User: What chemical problem does this site on cytochrome c-551 pose for a minibinder?

Target: MTRTLSIRQALTVAALASATLFSSSAFAFDAAAADATLRREGCFKCHAADRKKDGPTYREVAARYKGKPDAEKRLLTHITTGEKAKFADGHEEDHKIIKTKDVNEIKNAIQWILSL

Starting binder: DFADLFVGLSDDERIAVGRAFLDWYEAREREVERMVESGKSSPEEIAAAQAELSRAMDLMEESIERWLEAHQ

Co-folded model of the target and the binder:
Amino acid sequence: MTRTLSIRQALTVAALASATLFSSSAFAFDAAAADATLRREGCFKCHAADRKKDGPTYREVAARYKGKPDAEKRLLTHITTGEKAKFADGHEEDHKIIKTKDVNEIKNAIQWILSL
Amino acid sequence: DFADLFVGLSDDERIAVGRAFLDWYEAREREVERMVESGKSSPEEIAAAQAELSRAMDLMEESIERWLEAHQ
């Protein structure tokens, strides 16, 4: 006696799994929500996507972490626990810590930054 | 274990722990790079060090998320 799934059951499971896997990436971030979070938190005072201000552009941030498996986690740690911002002349200042406690809101903003 | 890093910490203590972790992580990452470049470390030693870094960062993320959700 074999204990194999029927061909019909195997086909239906595979179709559902494939559909869910392909669909889940479409919900990685909400760009309008990310903009609202970063604007409310005051991040655009020092950052922009494409224009250099007091801090690096968000495209530079994304490029710094490109190909690193820990990118989201590093950014999460940086913005929730604080760090020193290093300047070209070698001096340091405290980086702003994000105030929201909503982990989904924070991760959404990070995903938008890393998408650039 | 890093999973409990933020349990019961004040805001100042949480910030200090996070900075210490990032400093340690970056220093350890450079140390692993030197192990690879030198050729003196075995593949097993390098893989173990890389796994330690990955596990530590996973635990830091879990600890941060636990703290954020508790303070919603």
């Amino acid at each position: 006696m074999t204990r194999t799934l029927s061909i019909r059951q195997a086909l239906t499971v595979a179709a559902l799994a494939s559909a869910t896997l392909f669909s889940s990436s479409a919900f990685a971030f909400d760009a309008a929500a990310a903009d609202a979070t970063l604007r409310r938190e005051g991040c655009f005072k020092c950052h922009a996507a494409d224009r250099k201000k007091d801090g690096p552009t968000y495209r530079e941030v994304a490029a710094r972490y490109k190909g690193k498996p820990d990118a989201e986690k590093r950014l999460l740690t940086h913005i929730t626990t604080g760090e020193k911002a290093k300047f070209a002349d070698g001096h340091e200042e405290d980086h702003k810590i994000i105030k929201t406690k909503d982990v989904n809101e924070i991760k959404n903003a990070i995903q938008w930054i890393l998408s650039l | 274990d890093f999973a409990d890093l933020f349990v019961g910490l004040s805001d100042d203590e949480r910030i200090a722990v996070g900075r210490a972790f990032l400093d340690w992580y970056e220093a350890r990452e450079r140390e692993v790079e030197r192990m690879v470049e030198s050729g003196k470390s075995s593949p097993e030693e390098i893989a173990a060090a890389q796994a330690e870094l990955s596990r530590a960062m996973d635990l830091m993320e879990e600890s941060i998320e636990r703290w954020l959700e508790a303070h919603q």

Advisor: The site mixes lysines, arginines and acidic residues with threonines and a few aliphatic side chains. The binder's second and third helices must cover the nonpolar patches while accommodating charges of both signs. Every structure and outcome here is a computed prediction, with no binding measurements behind it.

User: The first round is L68I. In helix 3, the binder's L68 rests against target K101, V103 and I106. What happens?

Advisor: It is predicted to be damaging. No reliable pose emerges, so there are no new contacts to interpret. Isoleucine branches nearer the backbone than leucine and may fit this patch less well.

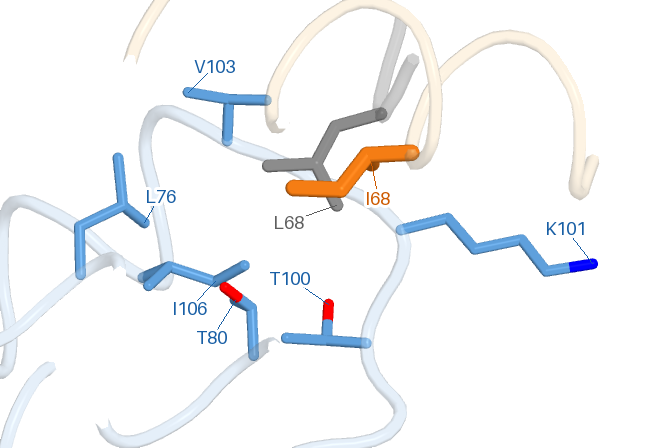
L68I near target K101, V103 and I106, with the old side chain gray, the new one orange and target residues blue. Dashes in these pictures mark polar contacts in a single prediction; the text follows the consensus of the predictions, so the two can differ.

User: What about P43E? This helix 3 proline has no lasting contact with the target.

Advisor: It is predicted to be tolerated, with essentially no change. The glutamate also stays clear of the target, which probably explains the indifference, although binder R14 picks up contact with target T81. The starting design stays.

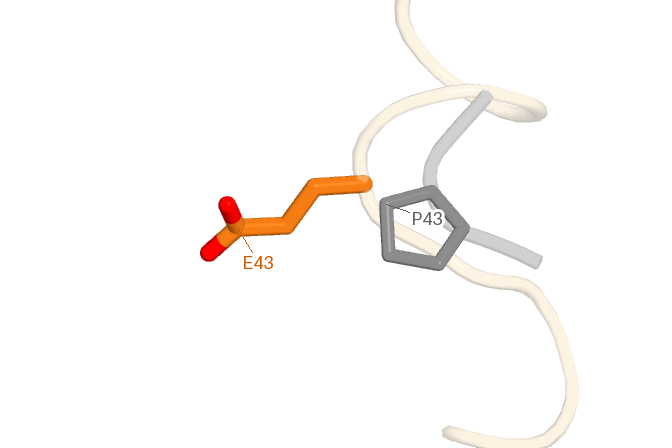
P43E, with no target residue near enough to draw.

User: And Q72W, where the binder's terminal glutamine lies against target K101?

Advisor: That is predicted to be severely damaging. The complex has no trustworthy pose, leaving the cause uncertain. A bulky indole may be hard to accommodate beside this target loop.

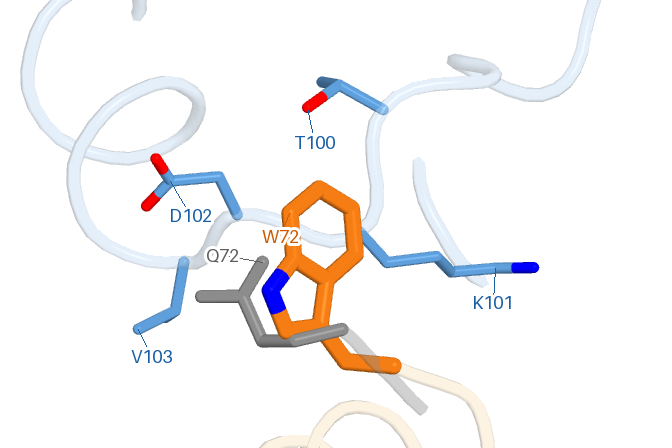
Q72W beside target T100, K101, D102 and V103.

User: How does R19W/F21H fare? In helix 2, R19 forms a salt bridge with target D94 and lies against the like-charged K84, while F21 makes no stable contact.

Advisor: The pair is predicted to be damaging. W19 leans on target E83, H21 stays off the interface, and binder E61 loses its salt bridge to target K73. Giving up the D94 pairing plausibly costs more than escaping K84 saves, but the mutations cannot be separated.

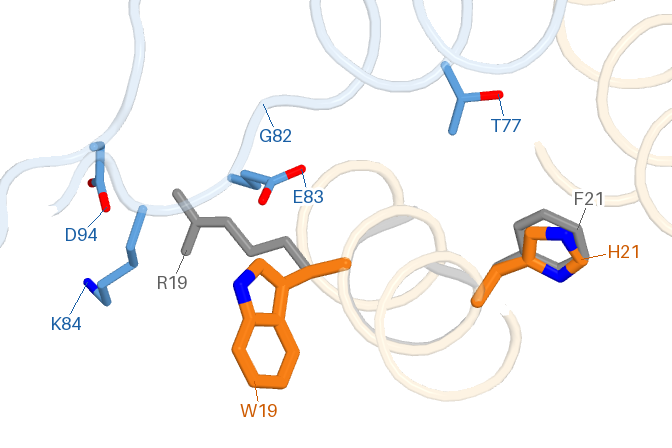
R19W/F21H, with target E83, K84 and D94.

User: Next is E65F. This helix 3 glutamate touches target V103 and pairs with K107.

Advisor: The prediction is that it is damaging. F65 lies against target L76, V103 and K107, but its salt bridge is gone, as is the one from binder E61 to target K73. Perhaps the large ring disturbs the fit of helix 3 despite covering more surface.

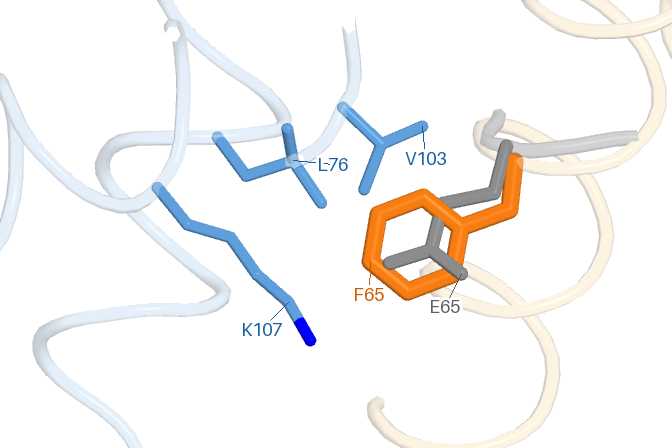
E65F near target L76, V103 and K107, with the old binder overlaid on the new pose.

User: What does E26D do? E26, in helix 2, has no consistent target partner.

Advisor: It is predicted to be highly advantageous and becomes the best design so far. D26 forms a salt bridge with target R74, replacing binder E29 there, despite the like charge of target E83 nearby. Binder L22 now also touches R74, and binder R19 hydrogen-bonds to the backbone of target G82. The shorter side chain probably holds its carboxylate where R74 can meet it while helix 2 settles closer.

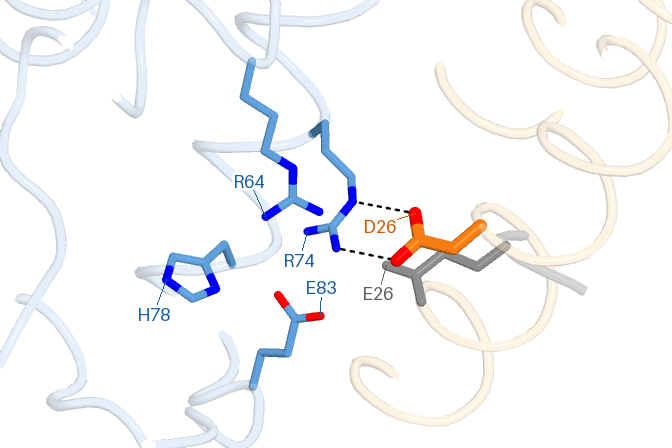
E26D with target R64, R74, H78 and E83.

User: On that design, what about E33K/M57L? E33 in helix 2 grazes target K68, and M57 in helix 3 lies across target D70, K73 and R74.

Advisor: Together they are predicted to be damaging. K33 finds no partner, and L57 keeps D70 and K73 but no longer reaches R74. Binder Y25 loses its hydrogen bond to target D70, and binder E61 sits near the like-charged target E72. Either leucine's shorter reach or the added positive charge could be responsible.

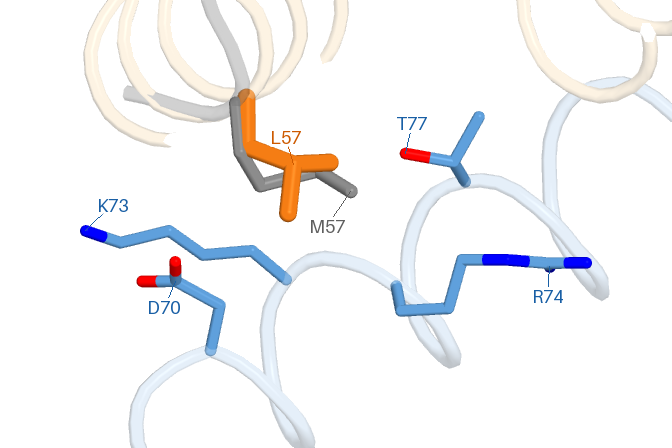
M57L with target D70, K73, R74 and T77.

User: And R19A? The arginine now bonds to the target's G82 backbone and D94, and still lies against K84.

Advisor: It is predicted to be damaging. Alanine holds on to none of these residues. Since this mutation comes alone, it suggests that arginine's reach and polar bonds outweigh any repulsion from K84.

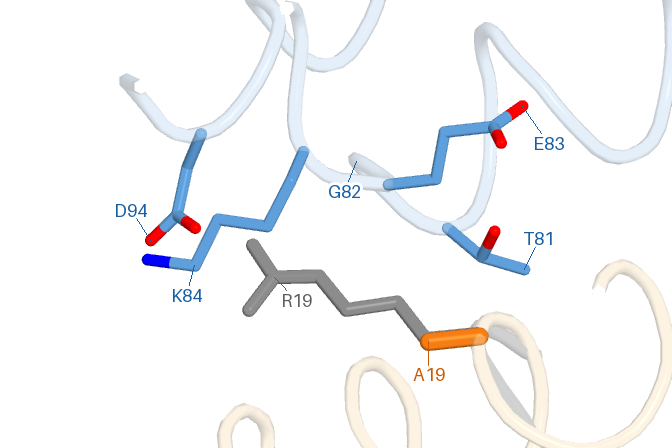
R19A with target G82, K84 and D94.

User: How about G8L/E65V? G8 in helix 1 is not engaged with the target, while E65 contacts target V103 and K107.

Advisor: This combination is predicted to be advantageous, so both mutations join E26D in the best design so far. L8 stays off the target, and V65 keeps the V103 contact. The salt bridges from position 65 to K107 and from binder E61 to target K73 disappear, just as with E65F, so their loss alone hardly explains that earlier result. Compact valine may suit V103, or replacing glycine may steady helix 1. Neither mutation can take the credit alone.

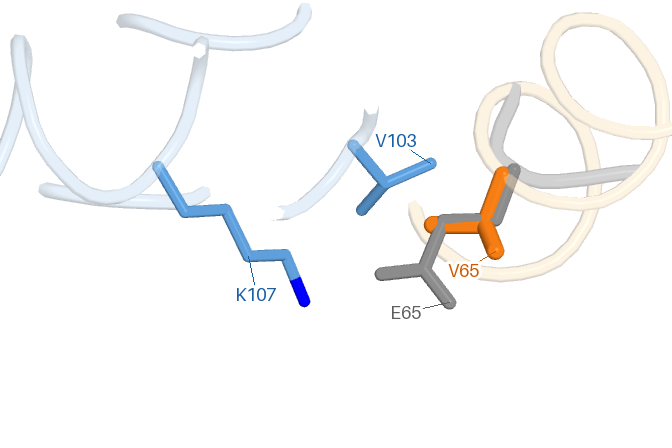
E65V beside target V103 and K107.

User: What happens with D26Y? The aspartate pairs with target R74, close to E83.

Advisor: It is predicted to be very damaging. Y26 rests on R74 without a salt bridge. Binder E29 switches from target K68 to R74, and binder Y25 hydrogen-bonds to R74, while binder L22 and M60 lose target R74 and T77, respectively. R74 thus has other partners, but apparently they cannot replace a short acid at this position.

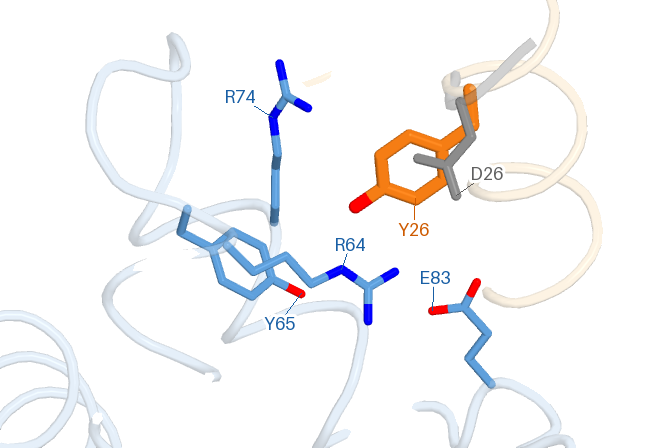
D26Y with target R64, Y65, R74 and E83.

User: Consider R19Y/L22N. R19 bonds to target G82 and D94, and L22, also in helix 2, nestles against target R74, T77 and E83.

Advisor: These are predicted to be damaging. Y19 lies along target G82, E83 and K84 and hydrogen-bonds to D94, while N22 and binder I15 bond to the G82 backbone. Meanwhile binder Y25, M60 and L68 lose links to target D70, T77 and I106, respectively. The new hydrogen bonds seemingly fail to repay the lost salt bridge and packing, though each mutation's share is unknown.

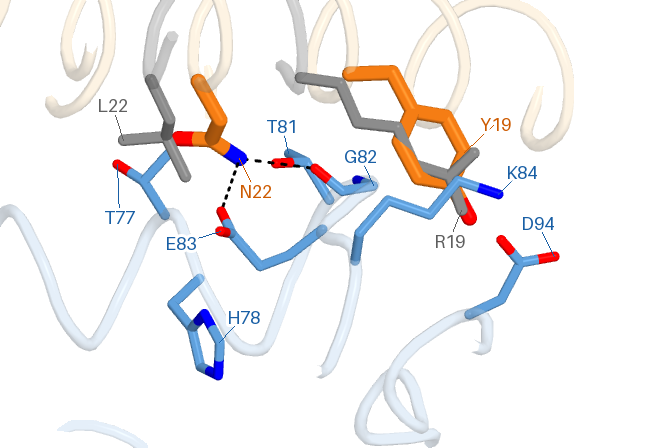
R19Y/L22N with target T77, G82, E83, K84 and D94.

User: What of Y25E? This helix 2 tyrosine lies against target D70 and hydrogen-bonds to it.

Advisor: The swap is predicted to be damaging. E25 gains a salt bridge to target R74 but abandons D70. R74 already has binder D26 as a partner, so another acid probably adds less than the tyrosine supplied.

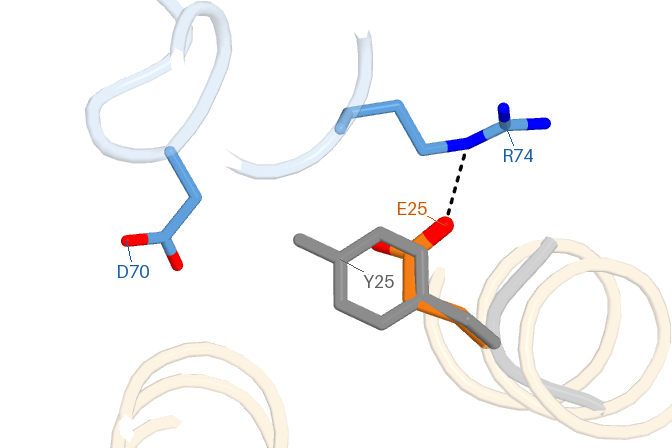
Y25E with target D70 and R74.

User: And I64M, where the helix 3 isoleucine covers target L76, T77 and T80?

Advisor: It is predicted to be tolerated, with no clear gain, so I64 stays. Methionine keeps L76 and T80 but loses T77. Binder I15 and R19 gain contacts with target T81, and binder H71 with target K101, while binder M60 and L68 lose target T77 and I106. These shifts seem to balance, suggesting some freedom in the shape of this nonpolar side chain.

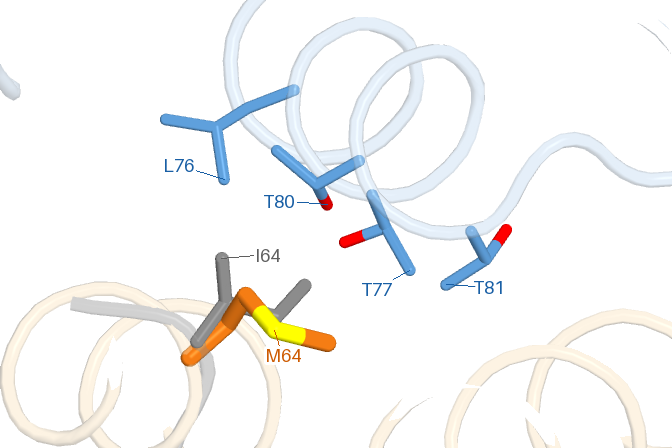
I64M with target L76, T77, T80 and T81.

User: What does L22S do? The leucine sits against target R74, T77 and E83.

Advisor: It is predicted to be strongly damaging. Serine offers only a hydrogen bond to E83. Binder R19 loses its bond to target G82, and binder M60 leaves target T77. As the asparagine variant also hinted, this spot probably needs nonpolar bulk against the threonine and the carbon stems of the charged residues.

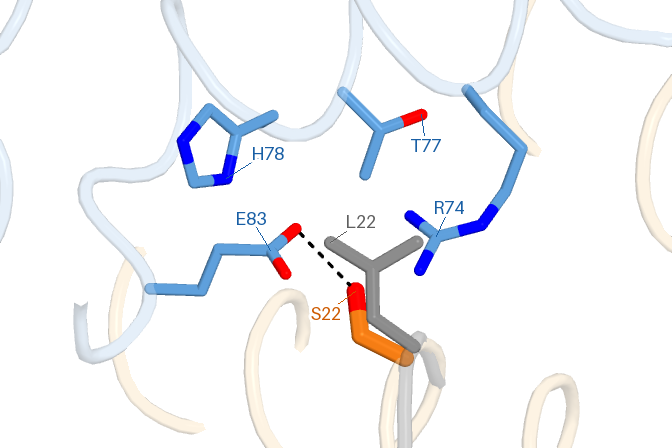
L22S with target R74, T77, H78 and E83.

User: How does L68W fare, given the leucine's contacts with target K101, V103 and I106?

Advisor: It is predicted to be severely damaging. Tryptophan keeps those neighbours, adds target T80 and hydrogen-bonds to the backbone of target T100. However, binder M60 loses target T77 and binder W67 loses K101. The large ring may wedge helix 3 out of position, so extra local contact need not mean a better fit.

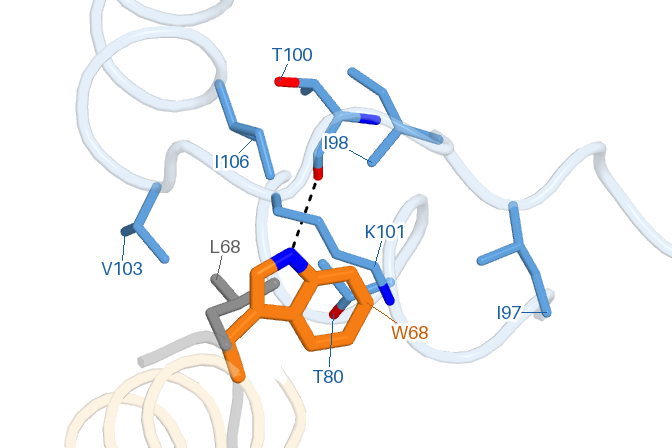
L68W with target T80, T100, K101, V103 and I106.

User: What about D26Y/M60Q? D26 pairs with target R74, and M60 in helix 3 touches target T77.

Advisor: This pair is predicted to be very damaging. Y26 only brushes target Y65, R74 and E83, and Q60 scarcely meets T77. Binder E29 again moves to R74, and binder I64 loses target L76. D26Y alone carried a large penalty, so it could account for this one, leaving the effect of M60Q unclear.

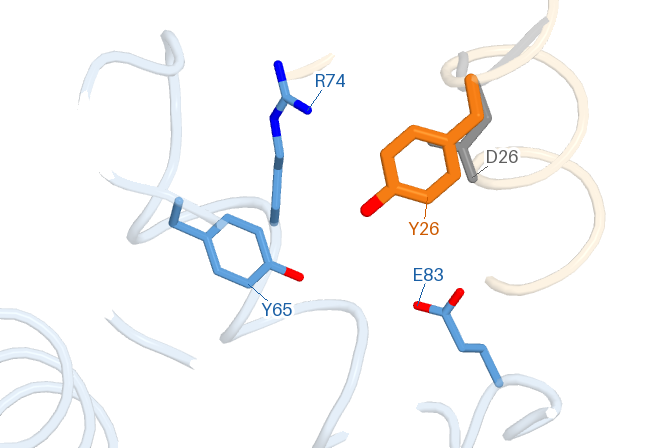
D26Y near target Y65, R74 and E83, with the old binder overlaid on the new pose.

User: And E61Y/L68V? In helix 3, E61 lies against target K73 and pairs with K107, while L68 meets target K101, V103 and I106.

Advisor: They are predicted to be damaging. Y61 touches target K73 and L76 but gives up the salt bridge, V68 falls short of I106, and binder M60 loses target T77. Either mutation could matter, although a poor fit for valine would agree with the other replacements of L68.

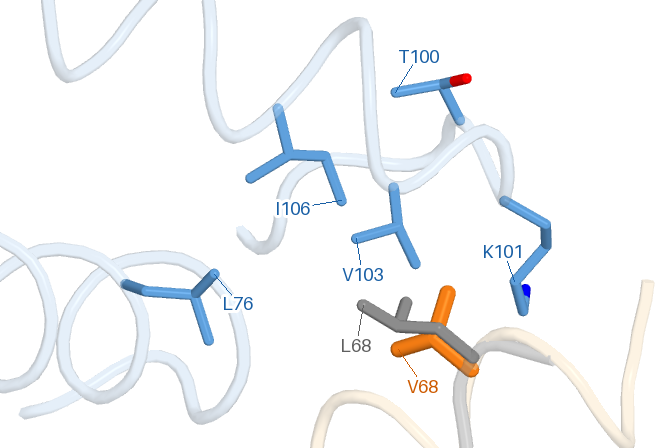
L68V with target L76, K101, V103 and I106.

User: Which design is best overall?

Advisor: It is G8L/E26D/E65V, predicted to be highly advantageous relative to the start, with a confidently modelled interface.

Final binder: DFADLFVLLSDDERIAVGRAFLDWYDAREREVERMVESGKSSPEEIAAAQAELSRAMDLMEESIVRWLEAHQ

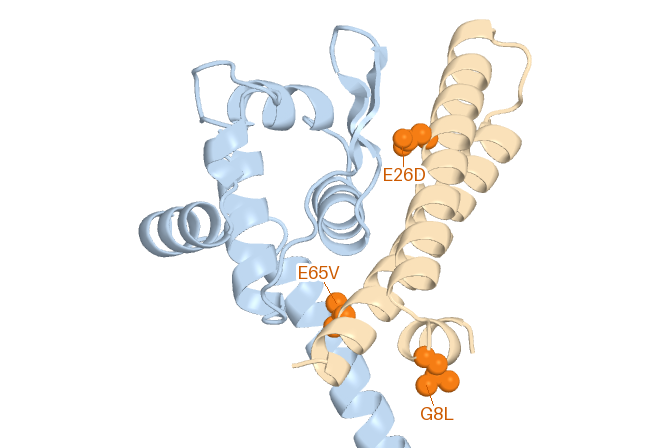
The whole final complex, with the target pale blue, the binder pale orange and the changed side chains as orange spheres.

User: So what does this target want from a binder?

Advisor: Along helix 2, the predictions favor a short acid at binder position 26 for target R74, with leucine at 22 packed against R74 and T77. They also favor arginine at 19, reaching target D94 and the G82 backbone, and tyrosine at 25 for target D70.

Along helix 3, they favor moderately sized nonpolar side chains: isoleucine or methionine at 64 over target L76 and T80, and specifically leucine at 68 against target K101, V103 and I106. Glutamine at 72 suits the K101 loop. Valine at 65 and leucine at 8 are supported only as a pair, and M57, M60 and E61 make contacts whose individual worth remains untested.

The predictions argue against large aromatics at 19, 26, 65, 68 and 72, small polar residues at 22, and an extra acid at 25. A new hydrogen bond or a wider contact is a poor trade here when it displaces well-placed charges or packing.